Designing a minibinder against a SnoaL-like protein

A phenylalanine on a loop is the landmark of this site on a bacterial SnoaL-like domain-containing protein. Helices, strands and other loops supply the rest of the surface, mixing hydrophobic side chains with polar and charged ones.

Target sequence: MKCTVVILLGLFLAGCEPAKVDTAAETAAVNAVLDSYMQAVVNEDMEAYSENVAHDAAMVNFGGFGDPISGWAALQDVMEQQNAALSETHIEVRDLDIHVSPDGKLAWATCLWTLTAKMGEDPITLSLRCTWVLEKRADKWVIVHFHKSMAAG

The starting binder, 63 residues long: MMVLSKKKKKQLRKILKEKGGELTQAQINVLEFILKNSKDDDSDKPLTEEEILNILKMPFFPI

Every structure and outcome here comes from computer prediction, and none has been confirmed by experiment. Each candidate mutates the running best, initially the starting binder, and is compared with it.

What does M58->K + P62->E do, in the binder's third helix and the tail beyond it? Predicted affinity falls, and the pair is dropped. M58 lies against the target's F65 and M119, while P62 nestles among the target's I69, L75, V78, M79, Q82 and F146 and forms a backbone hydrogen bond with G64. The mutant cannot be placed reliably. Burying charge in these mostly hydrophobic surroundings is probably costly, though either mutation could be responsible.

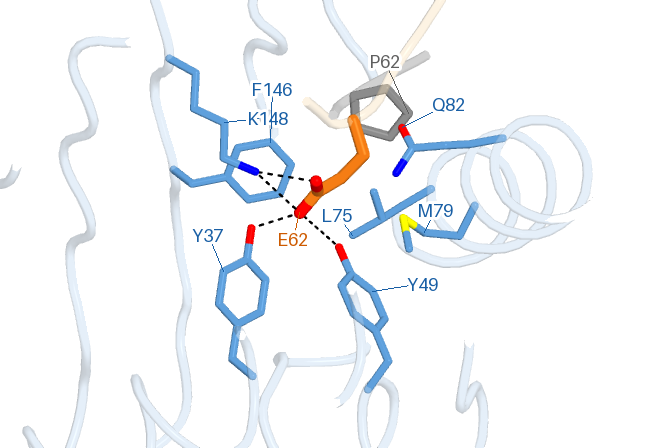
P62->E near the target's L75, M79, Q82 and F146, with the old side chain gray, the new one orange and target residues blue. In every panel, a dashed line is a polar contact in that particular model; the text follows the consensus of the predictions, so the two can differ.

How does F60->D fare in the third helix? The modelled interaction gets stronger, and this candidate becomes the running best. F60 only grazes the target's V78, whereas D60 rests against it. That contact hardly explains the gain, but a largely exposed position may suit an acid better than an aromatic ring.

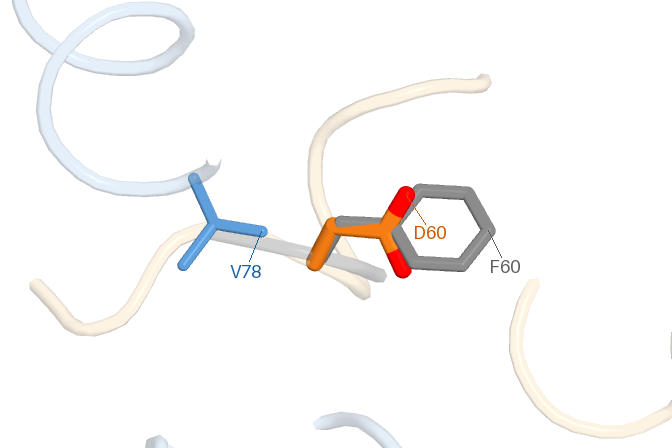
F60->D beside the target's V78.

What follows from M2->S + V3->L in the binder's N-terminal loop? Predicted affinity decreases, so neither is kept. M2 leans on the target's I124, but the short serine only brushes P123, I124 and T125. L3 still meets the target's P123, without the backbone hydrogen bond that V3 makes. Either loss could loosen the binder's hold on this strand.

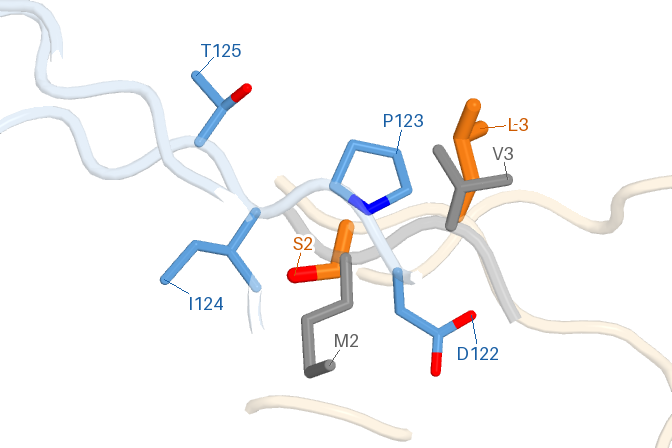
M2->S + V3->L alongside the target's P123, I124 and T125.

And F33->Y, in the second helix? It is predicted to be tolerated, with no real gain, and F33 stays. Tyrosine preserves the contact with the target's M150 and also reaches F65. The shared aromatic ring seems to be enough, with the hydroxyl adding little.

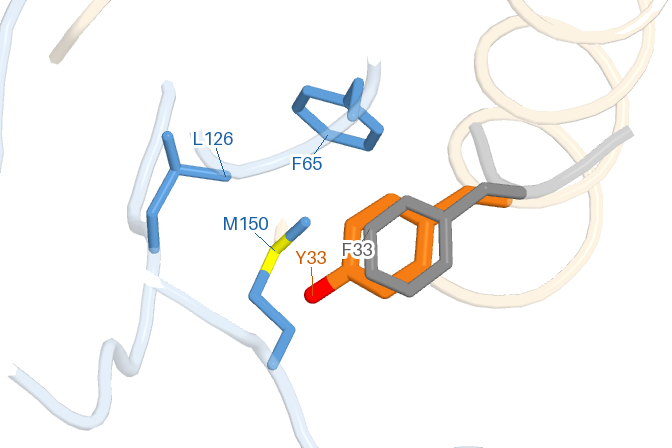
F33->Y with the target's F65, L126 and M150.

What is the effect of L47->E + F61->W, both in binder loops? The pair is predicted to be severely damaging and is discarded. L47 just reaches the target's D122, while E47 has no lasting contact. F61 lies along the target's Q81, Q82 and A85, and tryptophan gives up Q81 for L86 and M119. Repulsion between E47 and D122 is a plausible cause, though this candidate cannot separate the two mutations.

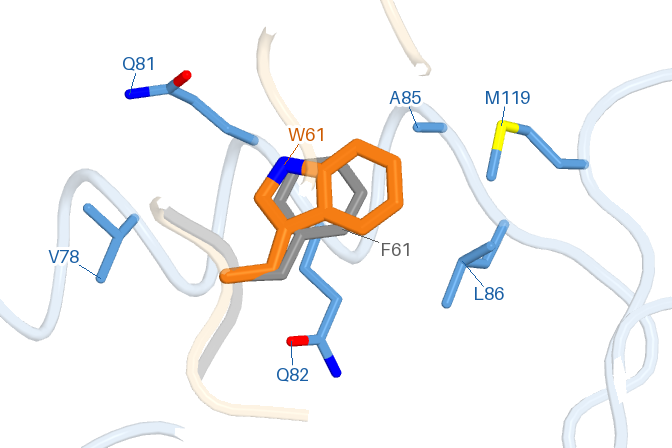
F61->W among the target's Q81, Q82, A85, L86 and M119.

Where does D60->E lead? Predicted affinity is essentially unchanged, and D60 remains. The longer acid only skims the target's I69 and V78. Since the closer V78 contact can go without penalty, the acidic or polar character of position 60 probably matters more than its fit.

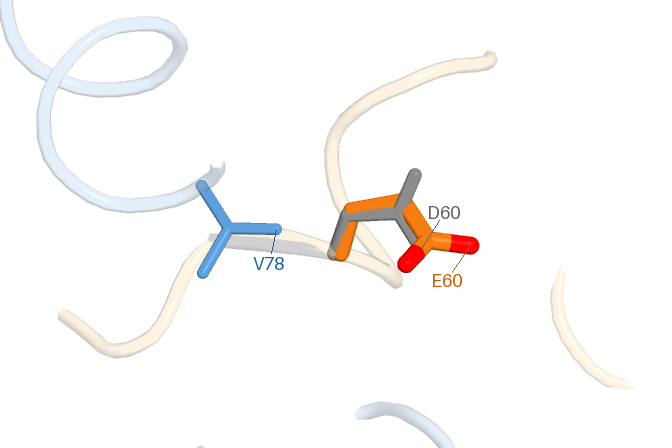
D60->E next to the target's V78.

What about E51->F + F61->W, in the third helix and the tail? The modelled interaction holds steady, and the running best stands. E51 places a negative charge near the target's acidic D122, whereas F51 contacts both D122 and M119. W61 keeps the partners of F61 and adds the target's L86 and M119. Meanwhile, the binder's L4 leaves D122, and its M58 trades F65 and M119 for L126, so gains and losses may cancel. Tryptophan can evidently be accommodated, which casts more suspicion on L47->E in the earlier pair.

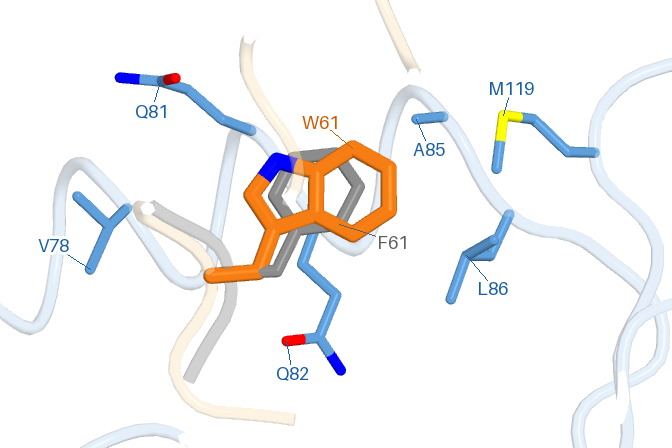
F61->W with the target's Q81, Q82, A85, L86 and M119.

How does the binder respond to M2->Q + L47->A? Predicted affinity falls, and both are left behind. Glutamine still touches the target's I124, but alanine loses the faint contact with D122. The binder's V3 also loses its backbone hydrogen bond with the target's P123, although M58 gains L126. Less hydrophobic surface at either mutated position could account for the decline.

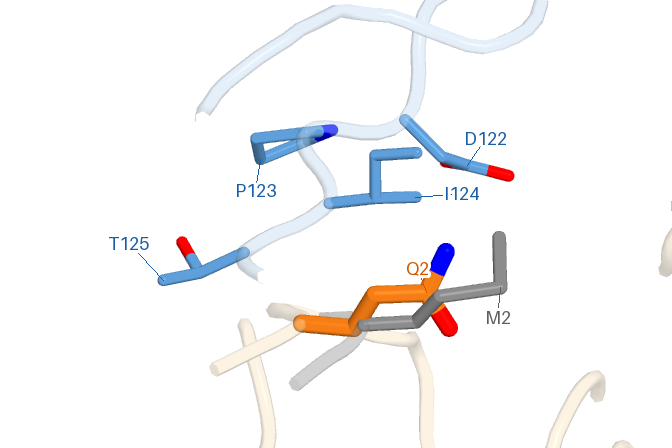
M2->Q beside the target's D122, P123, I124 and T125.

What comes of V30->L + E51->I, in the second and third helices? Predicted affinity rises, and both mutations enter the running best. Leucine maintains the valine's contact with the target's F65. Isoleucine removes the like charge near the target's D122 and settles against M119, while the binder's M58 shifts from M119 to L126. Charge relief and better hydrophobic fit are both plausible contributors, but F51 also removed that charge without a net gain in its pair, and neither mutation can take sole credit.

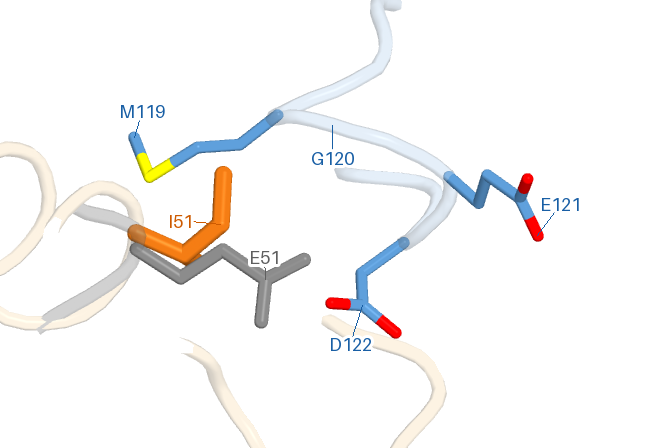
E51->I near the target's M119, G120, E121 and D122.

How does K8->R + P59->V play out, in the first and third helices? The pair is predicted to be tolerated but brings no advantage and is not adopted. Arginine retains the lysine's salt bridge to the target's D122, and valine retains the proline's backbone hydrogen bond with the target's G66. The binder's V3 and L4 let go of P123 and D122, while its F33 and F61 pick up F65 and L86. Preserving the polar links may explain the even result.

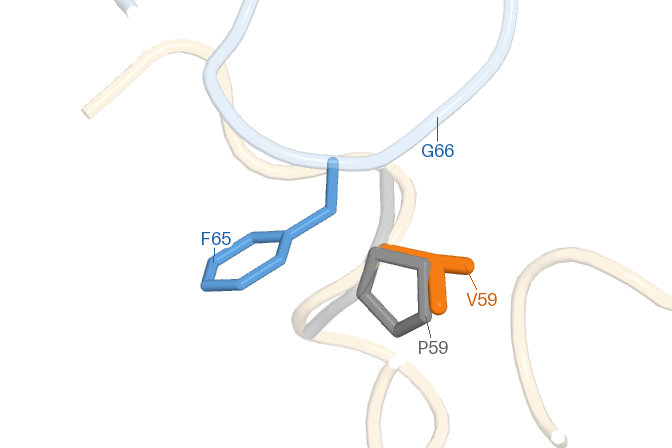
P59->V by the target's F65 and G66.

What happens with I55->L, in the third helix? Predicted affinity drops sharply, so I55 stays. Isoleucine sits against the target's M119, and with leucine no dependable complex emerges. The two side chains have the same size and similar hydrophobicity, which suggests that the position of the branch matters, either for meeting M119 or for supporting the binder's own fold.

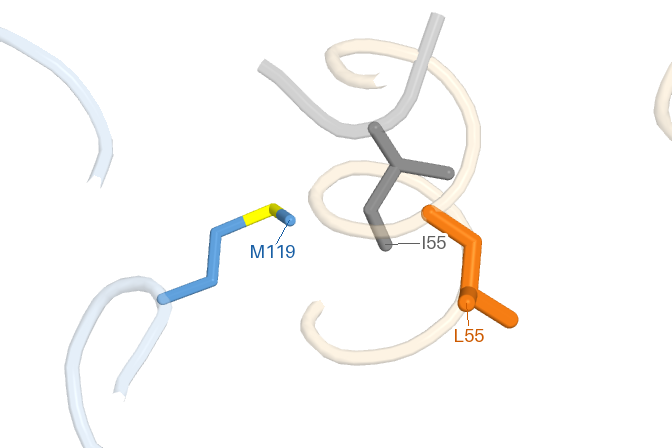
I55->L facing the target's M119.

And P59->N, on its own? The modelled interaction gets weaker, and the mutation is set aside. The backbone hydrogen bond with the target's G66 survives. The binder's M58 moves from the target's I124 and L126 to M119, and F61 gains L86. These shifts offer no clear explanation, though a polar amide may suit this spot less well than a compact nonpolar side chain.

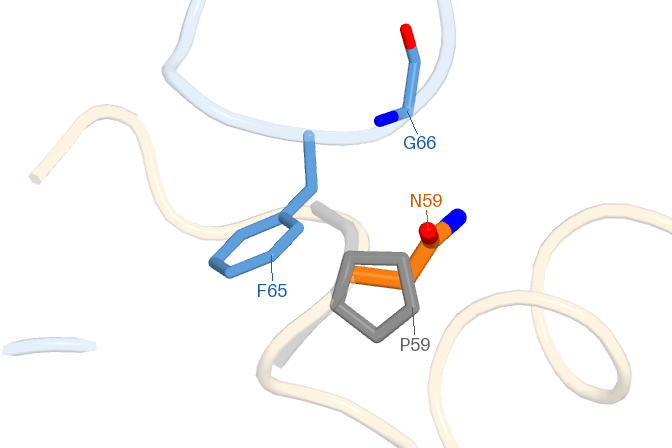
P59->N with the target's F65 and G66.

What does F33->E + F61->L bring? Predicted affinity decreases steeply, and the running best is unchanged. F33 normally contacts the target's M150, and F61 covers Q81, Q82 and A85, but this mutant has no trustworthy placement. Both positions have accepted other aromatic residues, so losing the rings is a likely problem, as is putting an acid beside M150. The blame cannot be divided.

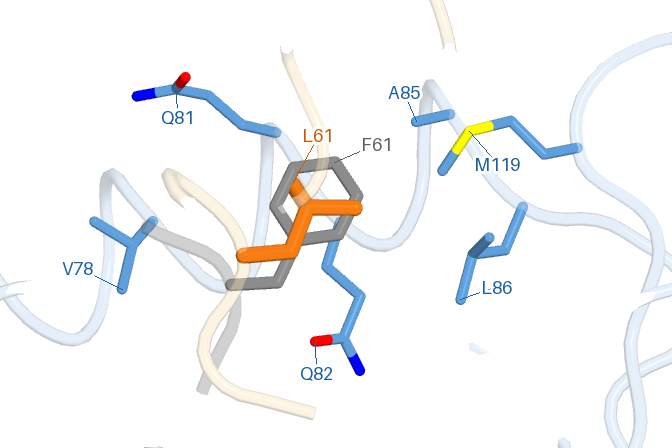
F61->L among the target's Q81, Q82, A85 and L86.

How does L30->K turn out? It is predicted to be highly damaging, and leucine is retained. L30 rests on the target's F65, whereas the lysine version yields no reliable bound structure. Valine and leucine both offer that ring a nonpolar surface, and a charged group probably cannot stand in for it.

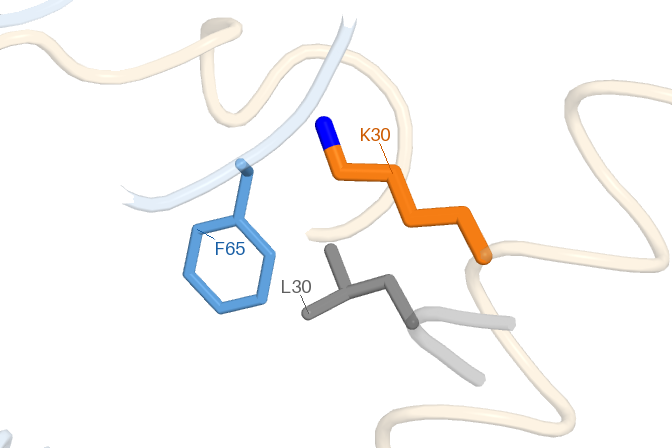
L30->K beside the target's F65.

What results from M2->K + I63->V, at opposite ends of the binder? The modelled interaction gets much weaker, and neither mutation is carried forward. M2 contacts the target's I124. I63 fits against the target's L126 and L128, while its backbone hydrogen-bonds to Q82 and K148. The mutant's position on the target is too uncertain to read contacts from. Valine may underfill the space, lysine may sit poorly on I124, or both.

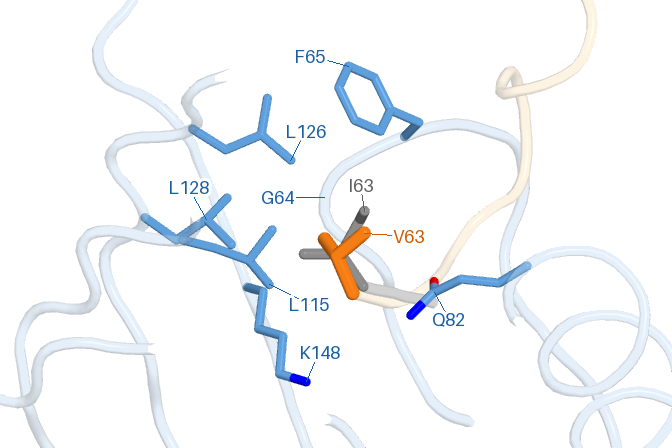
I63->V with the target's Q82, L126, L128 and K148.

What is the outcome of L47->F + P59->A? Predicted affinity increases, making this the running best. Phenylalanine turns a glancing contact with the target's D122 into a fuller one, and alanine keeps the backbone hydrogen bond with G66. The binder's M1 gains the target's I124 and its M58 regains M119, while V3 and L4 lose P123 and D122. The ring's longer reach may help, as may freeing the helix from proline, but their effects are not isolated.

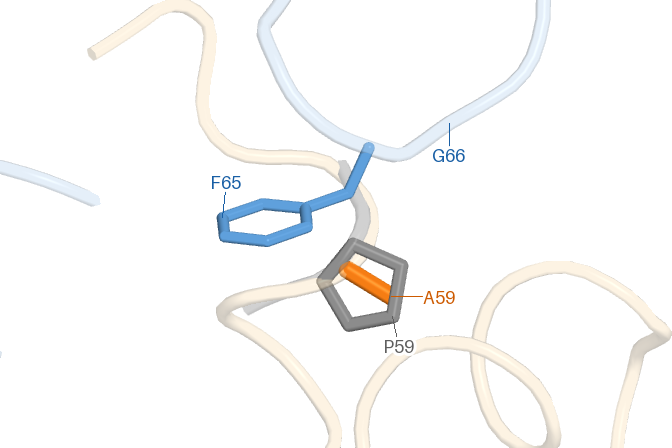
P59->A next to the target's F65 and G66.

How does L30->N + K36->Q fare in the second helix? Predicted affinity falls a long way, and the pair is dropped. N30 still touches the target's F65, but with a polar amide. K36 touches the target's G153 and hydrogen-bonds to its backbone, whereas Q36 makes no persistent contact. The binder's M1 also loses I124, although M58 gains F65 and P62 regains its bond with G64. The result fits a nonpolar preference at position 30, but the lost lysine contact may contribute too.

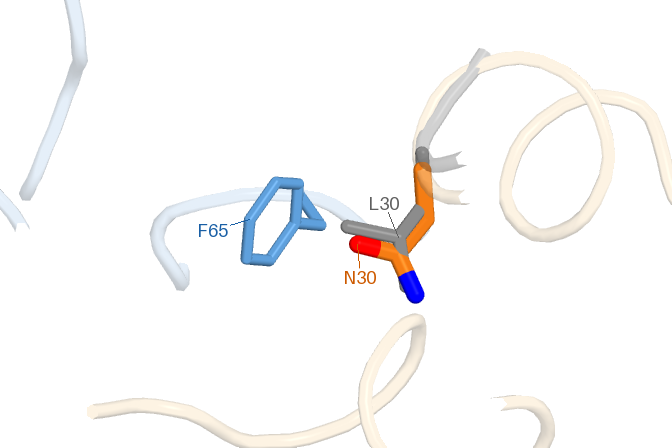
L30->N beside the target's F65.

The best design overall carries V30->L + L47->F + E51->I + P59->A + F60->D. Its predicted affinity is far higher than the starting binder's, and its interface is modelled with confidence.

Its sequence: MMVLSKKKKKQLRKILKEKGGELTQAQINLLEFILKNSKDDDSDKPFTEEIILNILKMADFPI

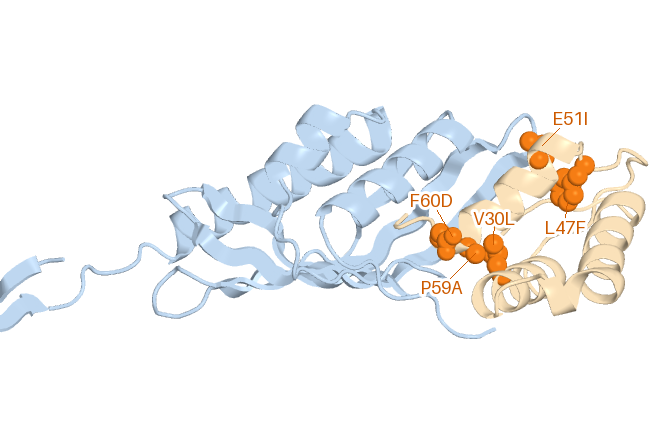
The whole final complex, with the target pale blue, the binder pale orange and side chains that differ from the start as orange spheres.

For this target, the predictions favor hydrophobic coverage supported by polar links. The target's F65 is best met by a nonpolar binder residue at 30, and its M150 by an aromatic one at 33. Around the target's M119, the favored binder has isoleucine at 51 and 55 and methionine at 58. Its tail keeps an aromatic residue at 61 along the target's Q81, Q82 and A85, proline at 62 in the hydrophobic pocket, and isoleucine at 63 against L126 and L128.

Near the target's D122, the predictions favor a positive binder residue at 8 and phenylalanine at 47, with methionine at 2 covering I124. They also support a compact nonpolar residue at binder position 59, an acid at 60, and keeping K36 by the target's G153. Backbone hydrogen bonds to the target's T125 and G66 complete the modelled interface. Many of these preferences rest on paired mutations and remain tentative. The changes to avoid, on these predictions, are charges on the hydrophobic patches, acids near the target's D122, asparagine at binder position 59, and even the conservative swap to leucine at 55.